The surface our binder covers is mostly helical, a patch where hydrophobic side chains lie among charged and polar ones, with loops at its edges. It belongs to a putative PIN family toxin from a toxin-antitoxin system of a Lentisphaeria bacterium, and our sequence may be just one domain of that protein. The binder is a nanobody. Every structure and outcome here is a model's prediction, and experiments could tell a different story.

Here is the target: MMFYAVIDTNVLVSALLNINSNPGIVLCSVFNGQTTPLINTDILAEYREVLARKKFHFPKETVDIILKRLENSSLKTEEIPAEFPEVSDPKDRCFFAVTMAARQTEEALLITGNIRHFPQQPFVVTPAQFVEMLHNRA

And here is the starting nanobody: EVQLVESGGGLVQPGGSLRLSCAASGYSISGAIMGWYRQAPGKGREFVAAIFPDGETNYADSVKGRFTISRDNSKNTVYLQMNSLRAEDTAVYYCAAIRFDSGVTLYWGQGTQVTVSS

Predicted complex (target, then binder):
Amino acid sequence: MMFYAVIDTNVLVSALLNINSNPGIVLCSVFNGQTTPLINTDILAEYREVLARKKFHFPKETVDIILKRLENSSLKTEEIPAEFPEVSDPKDRCFFAVTMAARQTEEALLITGNIRHFPQQPFVVTPAQFVEMLHNRA
Amino acid sequence: EVQLVESGGGLVQPGGSLRLSCAASGYSISGAIMGWYRQAPGKGREFVAAIFPDGETNYADSVKGRFTISRDNSKNTVYLQMNSLRAEDTAVYYCAAIRFDSGVTLYWGQGTQVTVSS
Repeated sequence: MMFYAVIDTNVLVSALLNINSNPGIVLCSVFNGQTTPLINTDILAEYREVLARKKFHFPKETVDIILKRLENSSLKTEEIPAEFPEVSDPKDRCFFAVTMAARQTEEALLITGNIRHFPQQPFVVTPAQFVEMLHNRA
Repeated sequence: EVQLVESGGGLVQPGGSLRLSCAASGYSISGAIMGWYRQAPGKGREFVAAIFPDGETNYADSVKGRFTISRDNSKNTVYLQMNSLRAEDTAVYYCAAIRFDSGVTLYWGQGTQVTVSS
């Protein structure tokens, strides 16, 4: 079973800081072909900006390869043209809007460690919850 | 200790072919992202190709259709097949490994020279 997911930037940061963590398993599921990332131009730009921050000390070559893979493996998805006042952070609204647009055609998920920033929906899941879904799909 | 050793470089005429190898030791490549970079004299190191654990590949636009990256996990080796070589492909070619252990670590080989000249 193939998963489709919008991945919150902080999940990528956490994965690169500790690949053996639940966020690390989420990222590895993309590399193993189990998960297809969903992005738009704004999400990719945020990934690039945040992962390049000097405080993380991520090797530039590693970030470039990962982002190129995400871009090439992803389904490009425009935001649904709607306002989401229940999502207070504008960046979080972008992630939610892309998820909602993708759910018009796929069983898309939003994977975030900040689950409280989003409406309480069964498709908004933490990395731990998504890892449980990966284990149960067989 | 992780080591990457490139081989297969040399002098070749334009239009010719070479196959580069990168043998890894001290580390299994099966779960790693493997890649090739190159550096021409007086220039920075540039991306050439990458291969992911699931076999997905990425290429620089300048080499698409001419170069093919592949891996043989049983030999712990990654390859770069270079066809239709051009003078601008002249460079030192470096193997790279992205290792996921207690963080993200990038390993480099020492490089192999490729010279495309009449």

We number residues sequentially along each chain, without an antibody numbering scheme. At the start, the nanobody's CDR1 and CDR2 meet the target's Phe31, and CDR2 also reaches target residues Asn32, Ile65, Lys68, Arg69 and Asn72. CDR3 extends toward the target's Leu16, Ile19 and Thr62, while framework side chains rest on its Glu61 and Ile65. Each candidate carries one mutation in the nanobody and is compared with the current lead, the best design so far.

We begin in CDR3 with p.Asp101Tyr, which is computed to be neutral. The binder's Asp101 makes a hydrogen bond to the target's Asn20 through its backbone, and tyrosine makes the same one. A bond from the main chain need not depend on the side chain, which may be why trading a small acid for a large ring matters so little. The starting design remains the current lead.

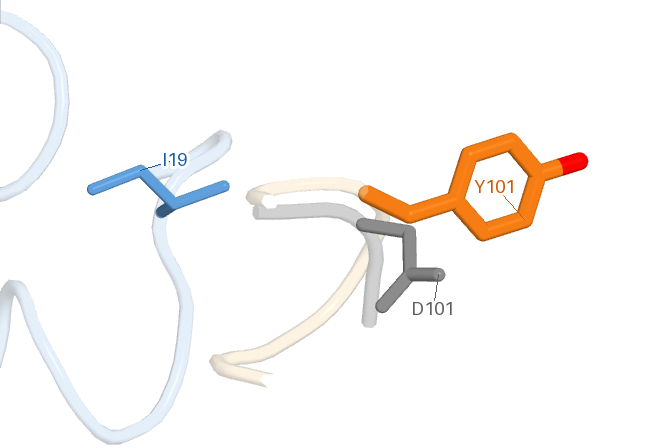
The site of p.Asp101Tyr near target Ile19, with the old side chain in gray, the new one in orange and the target in blue. Dashes in these pictures mark polar contacts in a single prediction; a bond that most other predictions lack is treated as absent in the text.

In CDR1, p.Ile33Tyr is computed to be unfavorable. The binder's Ile33 rests against the ring of the target's Phe31, a simple hydrophobic contact. With tyrosine there, the nanobody can no longer be placed reliably, so we have no new contacts to read. Perhaps the site needs the particular shape of isoleucine, which we keep.

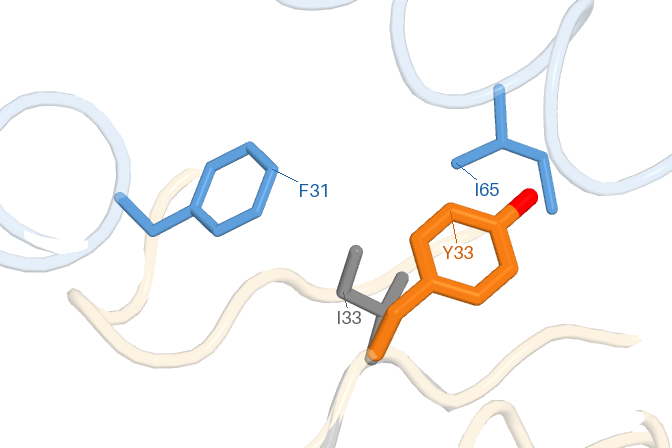
The p.Ile33Tyr variant laid onto the earlier design's pose, with target Phe31 and Ile65.

Next is p.Ala50Trp in CDR2, and the computed effect is negligible. Alanine only grazes the target's Ile65, whereas tryptophan lies against it. So there is room for a large ring in this design, but the added contact brings no predicted advantage, and Ala50 stays.

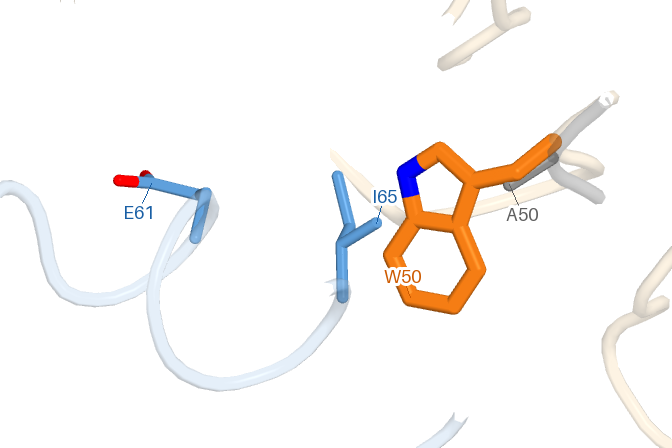
Binder position 50 in p.Ala50Trp, beside target Glu61 and Ile65.

For p.Leu106Arg, in CDR3, the computed result is unfavorable. The binder's leucine sits against the target's Pro59 and Glu61. You might expect arginine to pair with that glutamate, but the candidate has no trustworthy placement on the target. A nearby opposite charge is apparently not enough to replace a compact nonpolar side chain, and the mutation is dropped.

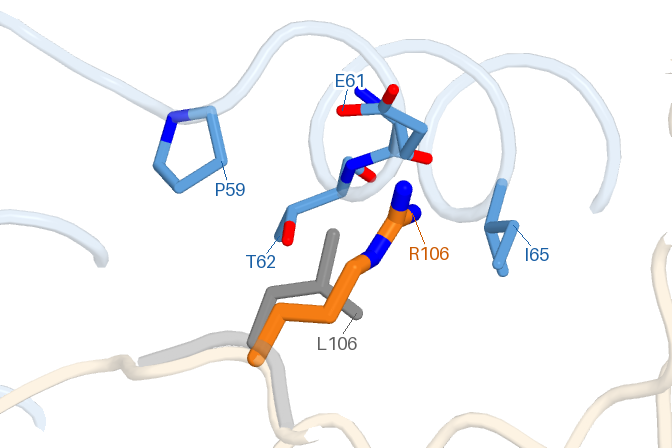
The p.Leu106Arg variant superimposed on the earlier design's pose, with target Pro59, Glu61, Thr62 and Ile65.

Back in CDR2, p.Asn58Gly is computed to be strongly favorable. The asparagine lies against the target's Lys68 and hydrogen-bonds to its Asn72, and glycine hardly reaches either. Elsewhere, the binder's Asp54 gains a hydrogen bond to the backbone of target Gly33, while the backbone bond from binder Asp101 to target Asn20 disappears.

Why would removing an interacting side chain help? One reading is that the extra space, or glycine's backbone freedom, lets CDR2 settle more comfortably on the target, although the contacts cannot prove it. This candidate becomes the current lead.

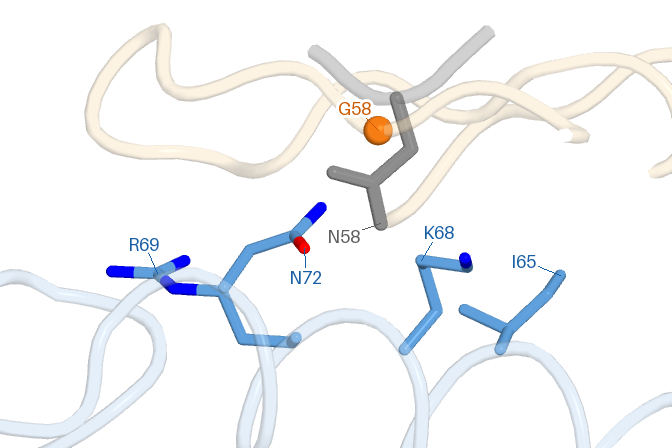
The p.Asn58Gly site, facing target Ile65, Lys68, Arg69 and Asn72.

On that background, p.Leu106Tyr in CDR3 is computed to be strongly unfavorable. Leucine now contacts the target's Glu61 and Thr62. Tyrosine keeps both and adds a hydrogen bond to the Thr62 backbone, while the target's Ile65 gains contact with binder Ile33 and loses it with binder Tyr37. Those changes do not readily explain so large a setback. Taken with the arginine result, they suggest that a longer, more polar side chain fits poorly here, so we retain Leu106.

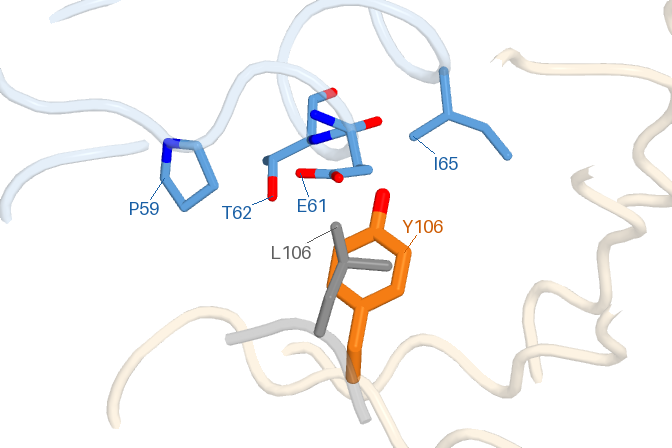
A close view of p.Leu106Tyr among target Pro59, Glu61, Thr62 and Ile65.

Also in CDR3, p.Phe100Leu comes out as favorable in the computation. Phenylalanine touches the target's Ile19 and Phe31. Leucine holds on to Phe31 but meets Cys28 in place of Ile19, and the binder's Ile98 loses its contact with target Ile65. Both side chains suit these nonpolar neighbors, and reaching Cys28 may be what helps. The current lead now carries p.Asn58Gly+p.Phe100Leu.

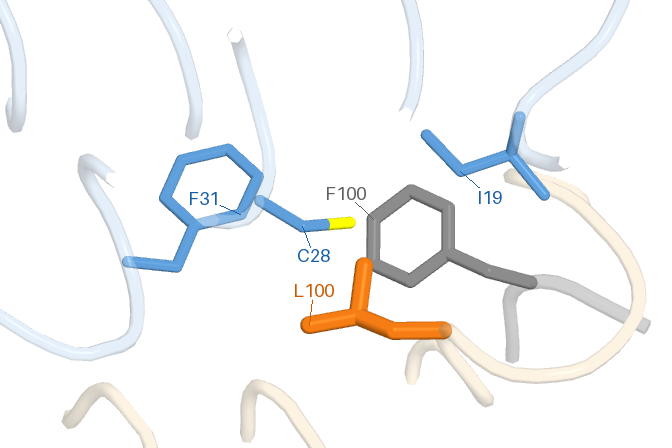
Binder position 100 in p.Phe100Leu, with target Ile19, Cys28 and Phe31.

The CDR1 mutation p.Ile33Leu is computed to be highly unfavorable. In the current lead, the binder's Ile33 touches both Phe31 and Ile65 of the target, and with leucine the arrangement of the complex becomes uncertain. These two side chains have the same atoms, but isoleucine branches closer to the backbone. Since tyrosine also fares badly, we can infer that shape matters here beyond hydrophobicity alone. Ile33 is kept.

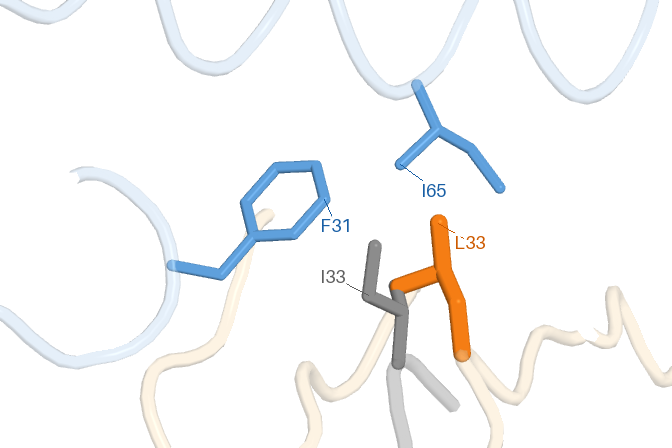
The p.Ile33Leu site next to target Phe31 and Ile65.

With p.Asp54Gly in CDR2, the computed effect is sharply unfavorable. Look at what this aspartate does. It lies against the target's Phe31, Asn32 and Gly33, makes a backbone-to-backbone hydrogen bond with Phe31, bonds to the Gly33 backbone, and forms a salt bridge with Arg69. Glycine yields no dependable model of the complex. Losing the carboxylate plausibly removes an anchor for the loop, and Asp54 stays in place.

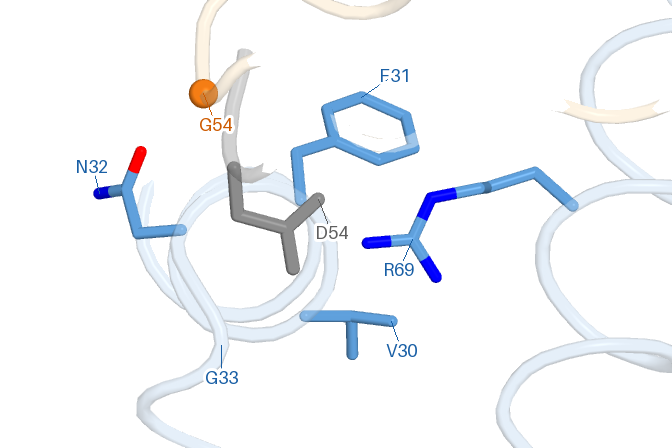
The p.Asp54Gly site, with target Val30, Phe31, Asn32, Gly33 and Arg69.

Now take p.Ala50Thr in CDR2, which is computed to be very unfavorable. Alanine and threonine alike just brush the target's Ile65, so the contacts offer no explanation. Size alone is an unlikely cause, because tryptophan is tolerated in the starting design. Threonine's hydroxyl or its branching might be at fault, though the background has changed too. We keep alanine.

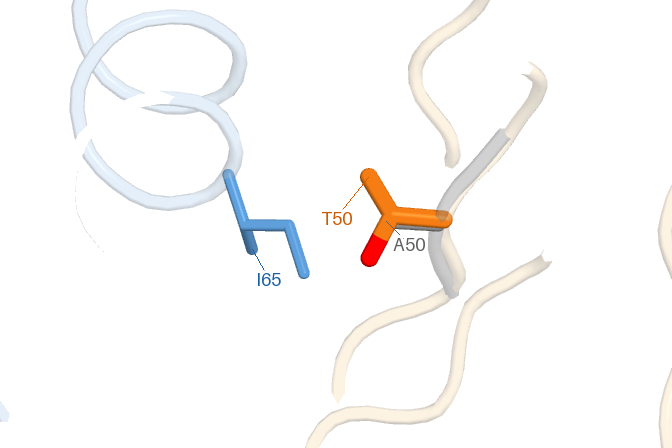
Binder position 50 in p.Ala50Thr, opposite target Ile65.

In CDR3, the computation finds p.Val104Ser strongly unfavorable. Valine nestles against the target's Leu16 and Thr62, with a backbone hydrogen bond to Thr62. Serine loses that bond and only skims Leu16, Ile19 and Thr62. The binder's Ile98 regains contact with target Ile65, but over in CDR2, Pro53 comes away from target Phe31, and Asp54 loses both its backbone bond with Phe31 and its packing against target Gly33. A small polar side chain seems unable to fill this largely hydrophobic spot, with effects that spread across the interface. Val104 remains.

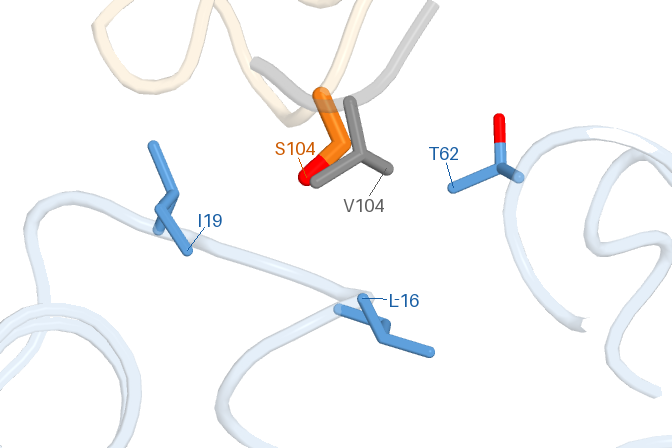
A close view of p.Val104Ser with target Leu16, Ile19 and Thr62.

The CDR2 mutation p.Phe52Tyr is computed to be highly favorable. Phenylalanine contacts the target's Phe31, Ile65 and Arg69. Tyrosine still lies against Phe31 and Arg69, and now hydrogen-bonds to the backbone at Ile65 and Arg69. Meanwhile, binder Asp54 gives up its bond to target Gly33, and binder Ile98 leaves target Thr62.

The likely advantage is that the ring keeps much of its packing while the added hydroxyl finds partners in the target's main chain. We carry this forward, making the current lead p.Phe52Tyr+p.Asn58Gly+p.Phe100Leu.

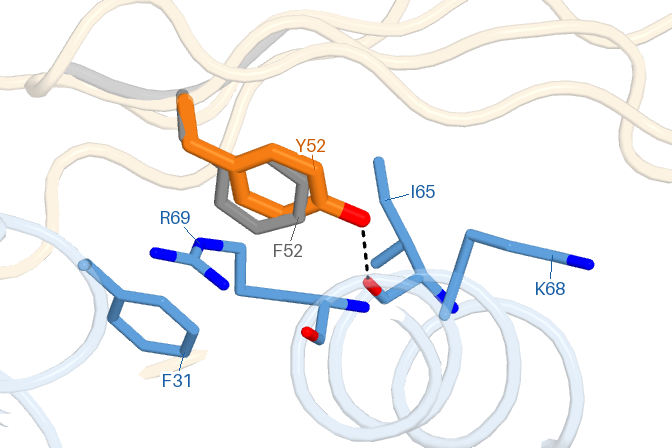
Binder position 52 in p.Phe52Tyr, with target Phe31, Ile65, Lys68 and Arg69.

Nearby in CDR2, p.Asp54Gln has a large, unfavorable computed effect. The aspartate still sits against the target's Phe31, Asn32 and Gly33, with its backbone bond to Phe31 and its salt bridge to Arg69. With glutamine, the nanobody's position is unresolved. Glutamine can form hydrogen bonds, but it is longer and uncharged, so polarity alone appears insufficient. The current lead is unchanged.

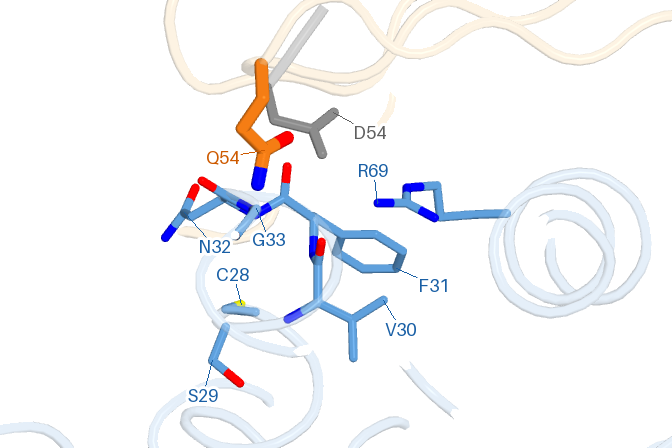
The p.Asp54Gln variant laid onto the earlier design's pose, with target residues Cys28 through Gly33 and Arg69.

At the same position, p.Asp54Tyr is computed to be strongly unfavorable. Again, no convincing complex emerges to compare with the aspartate's contacts. Glycine, glutamine and tyrosine differ widely in size, yet all lack a negative charge. That points to the salt bridge with target Arg69, perhaps together with aspartate's short reach, and we keep Asp54.

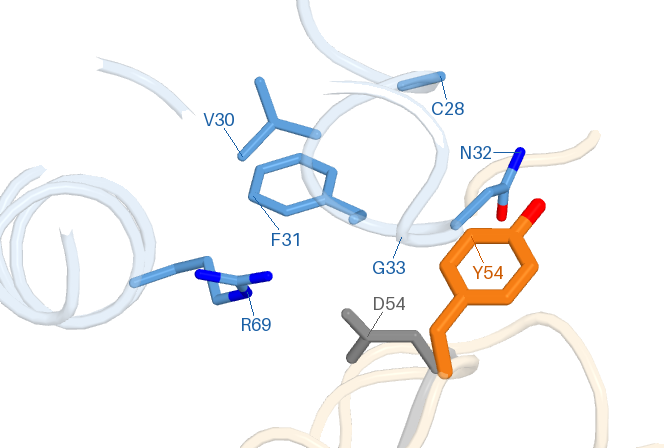
The p.Asp54Tyr variant superimposed on the earlier design's pose, with target Cys28, Val30, Phe31, Asn32, Gly33 and Arg69.

Staying in CDR2, we try p.Tyr52His, and the computed outcome is very unfavorable. Tyrosine combines packing on the target's Phe31 and Arg69 with hydrogen bonds to the target's backbone, whereas the histidine candidate cannot be positioned with any certainty. Its smaller, more polar ring probably matches neither the nonpolar surface that phenylalanine and tyrosine share nor the reach of the hydroxyl. Tyr52 is retained.

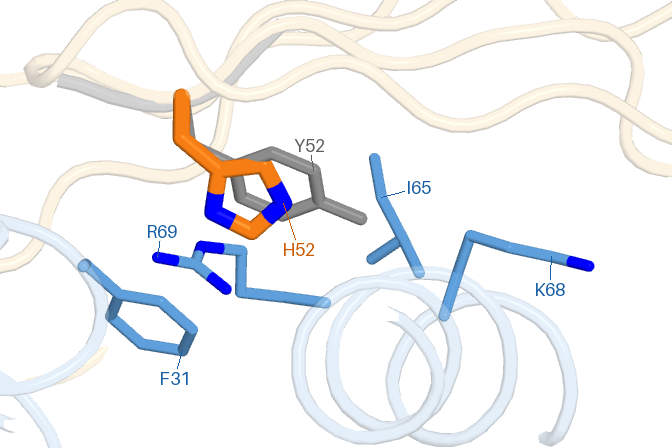
The p.Tyr52His variant laid onto the earlier design's pose, with target Phe31, Ile65, Lys68 and Arg69.

In CDR3, p.Leu100Phe restores the original residue and is computed to make little difference. Leucine touches the target's Cys28 and Phe31, and phenylalanine now touches both, along with Ile19. Leucine's earlier advantage therefore seems to depend on context. With binder Tyr52 present, either side chain reaches Cys28, which may be why they come out level. The current lead keeps leucine.

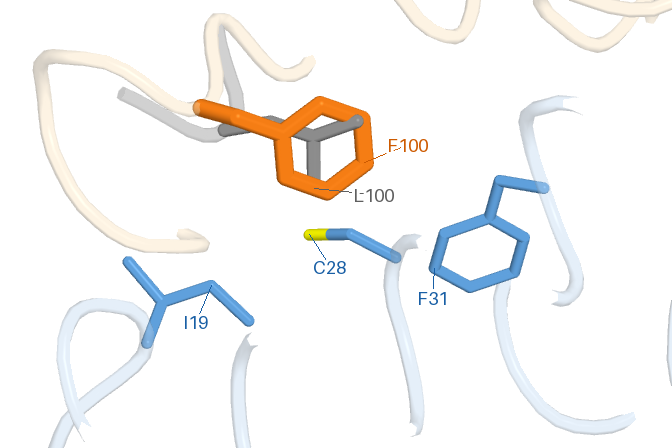
The p.Leu100Phe site, with target Ile19, Cys28 and Phe31.

In CDR1, p.Gly35Phe is computed to be markedly unfavorable. The glycine is only just within reach of the target's Ile65, which might look like a gap to fill. Yet phenylalanine leaves us without a credible placement of the nanobody. The ring may crowd the interface or the binder's own neighboring side chains, and Gly35 stays.

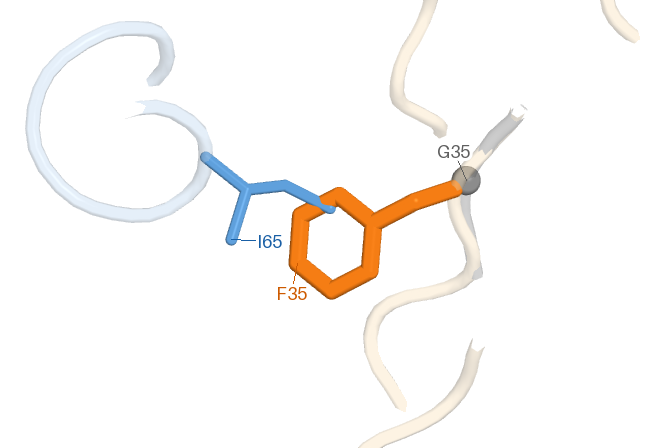
The p.Gly35Phe variant superimposed on the earlier design's pose, beside target Ile65.

The best design overall is therefore p.Phe52Tyr+p.Asn58Gly+p.Phe100Leu. It is computed to be far more favorable than the start, and its interface is predicted with confidence.

Here is its sequence: EVQLVESGGGLVQPGGSLRLSCAASGYSISGAIMGWYRQAPGKGREFVAAIYPDGETGYADSVKGRFTISRDNSKNTVYLQMNSLRAEDTAVYYCAAIRLDSGVTLYWGQGTQVTVSS

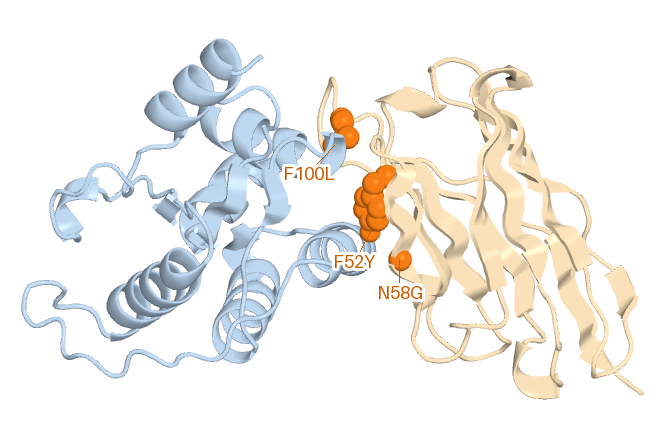
The whole final complex, with the target in pale blue, the binder in pale orange and the side chains that differ from the start as orange spheres.

So what does this target want? The predictions favor a binder that surrounds the target's Phe31 and Ile65 with well-fitted nonpolar side chains and pairs its Arg69 with an acid. On the nanobody, that means isoleucine at 33, touching both hydrophobic residues, aspartate at 54 for the salt bridge, and tyrosine at 52, whose ring packs while its hydroxyl can bond to the target's backbone. They also favor glycine at 58. In the final model, its neighbors Thr57 and Tyr59 use their backbones to hydrogen-bond to target Asn72 and Lys68, respectively.

In CDR3, the predictions favor compact hydrophobic residues, with Val104 against the target's Leu16, Ile19, Thr62 and Ile66, and Leu106 against its Glu61 and Thr62. Binder position 100 takes either leucine or phenylalanine in the final background, and position 101 accepts tyrosine in the starting one. The framework's Tyr37, Phe47 and Trp108 also contribute contacts, though none is varied here.

The predictions argue against removing the charge at binder position 54, reshaping 33, putting histidine at 52, serine at 104 or threonine at 50, and placing a large side chain at 35 or a long, polar one at 106. On this surface, they favor a side chain that fits its site over one that simply adds contacts.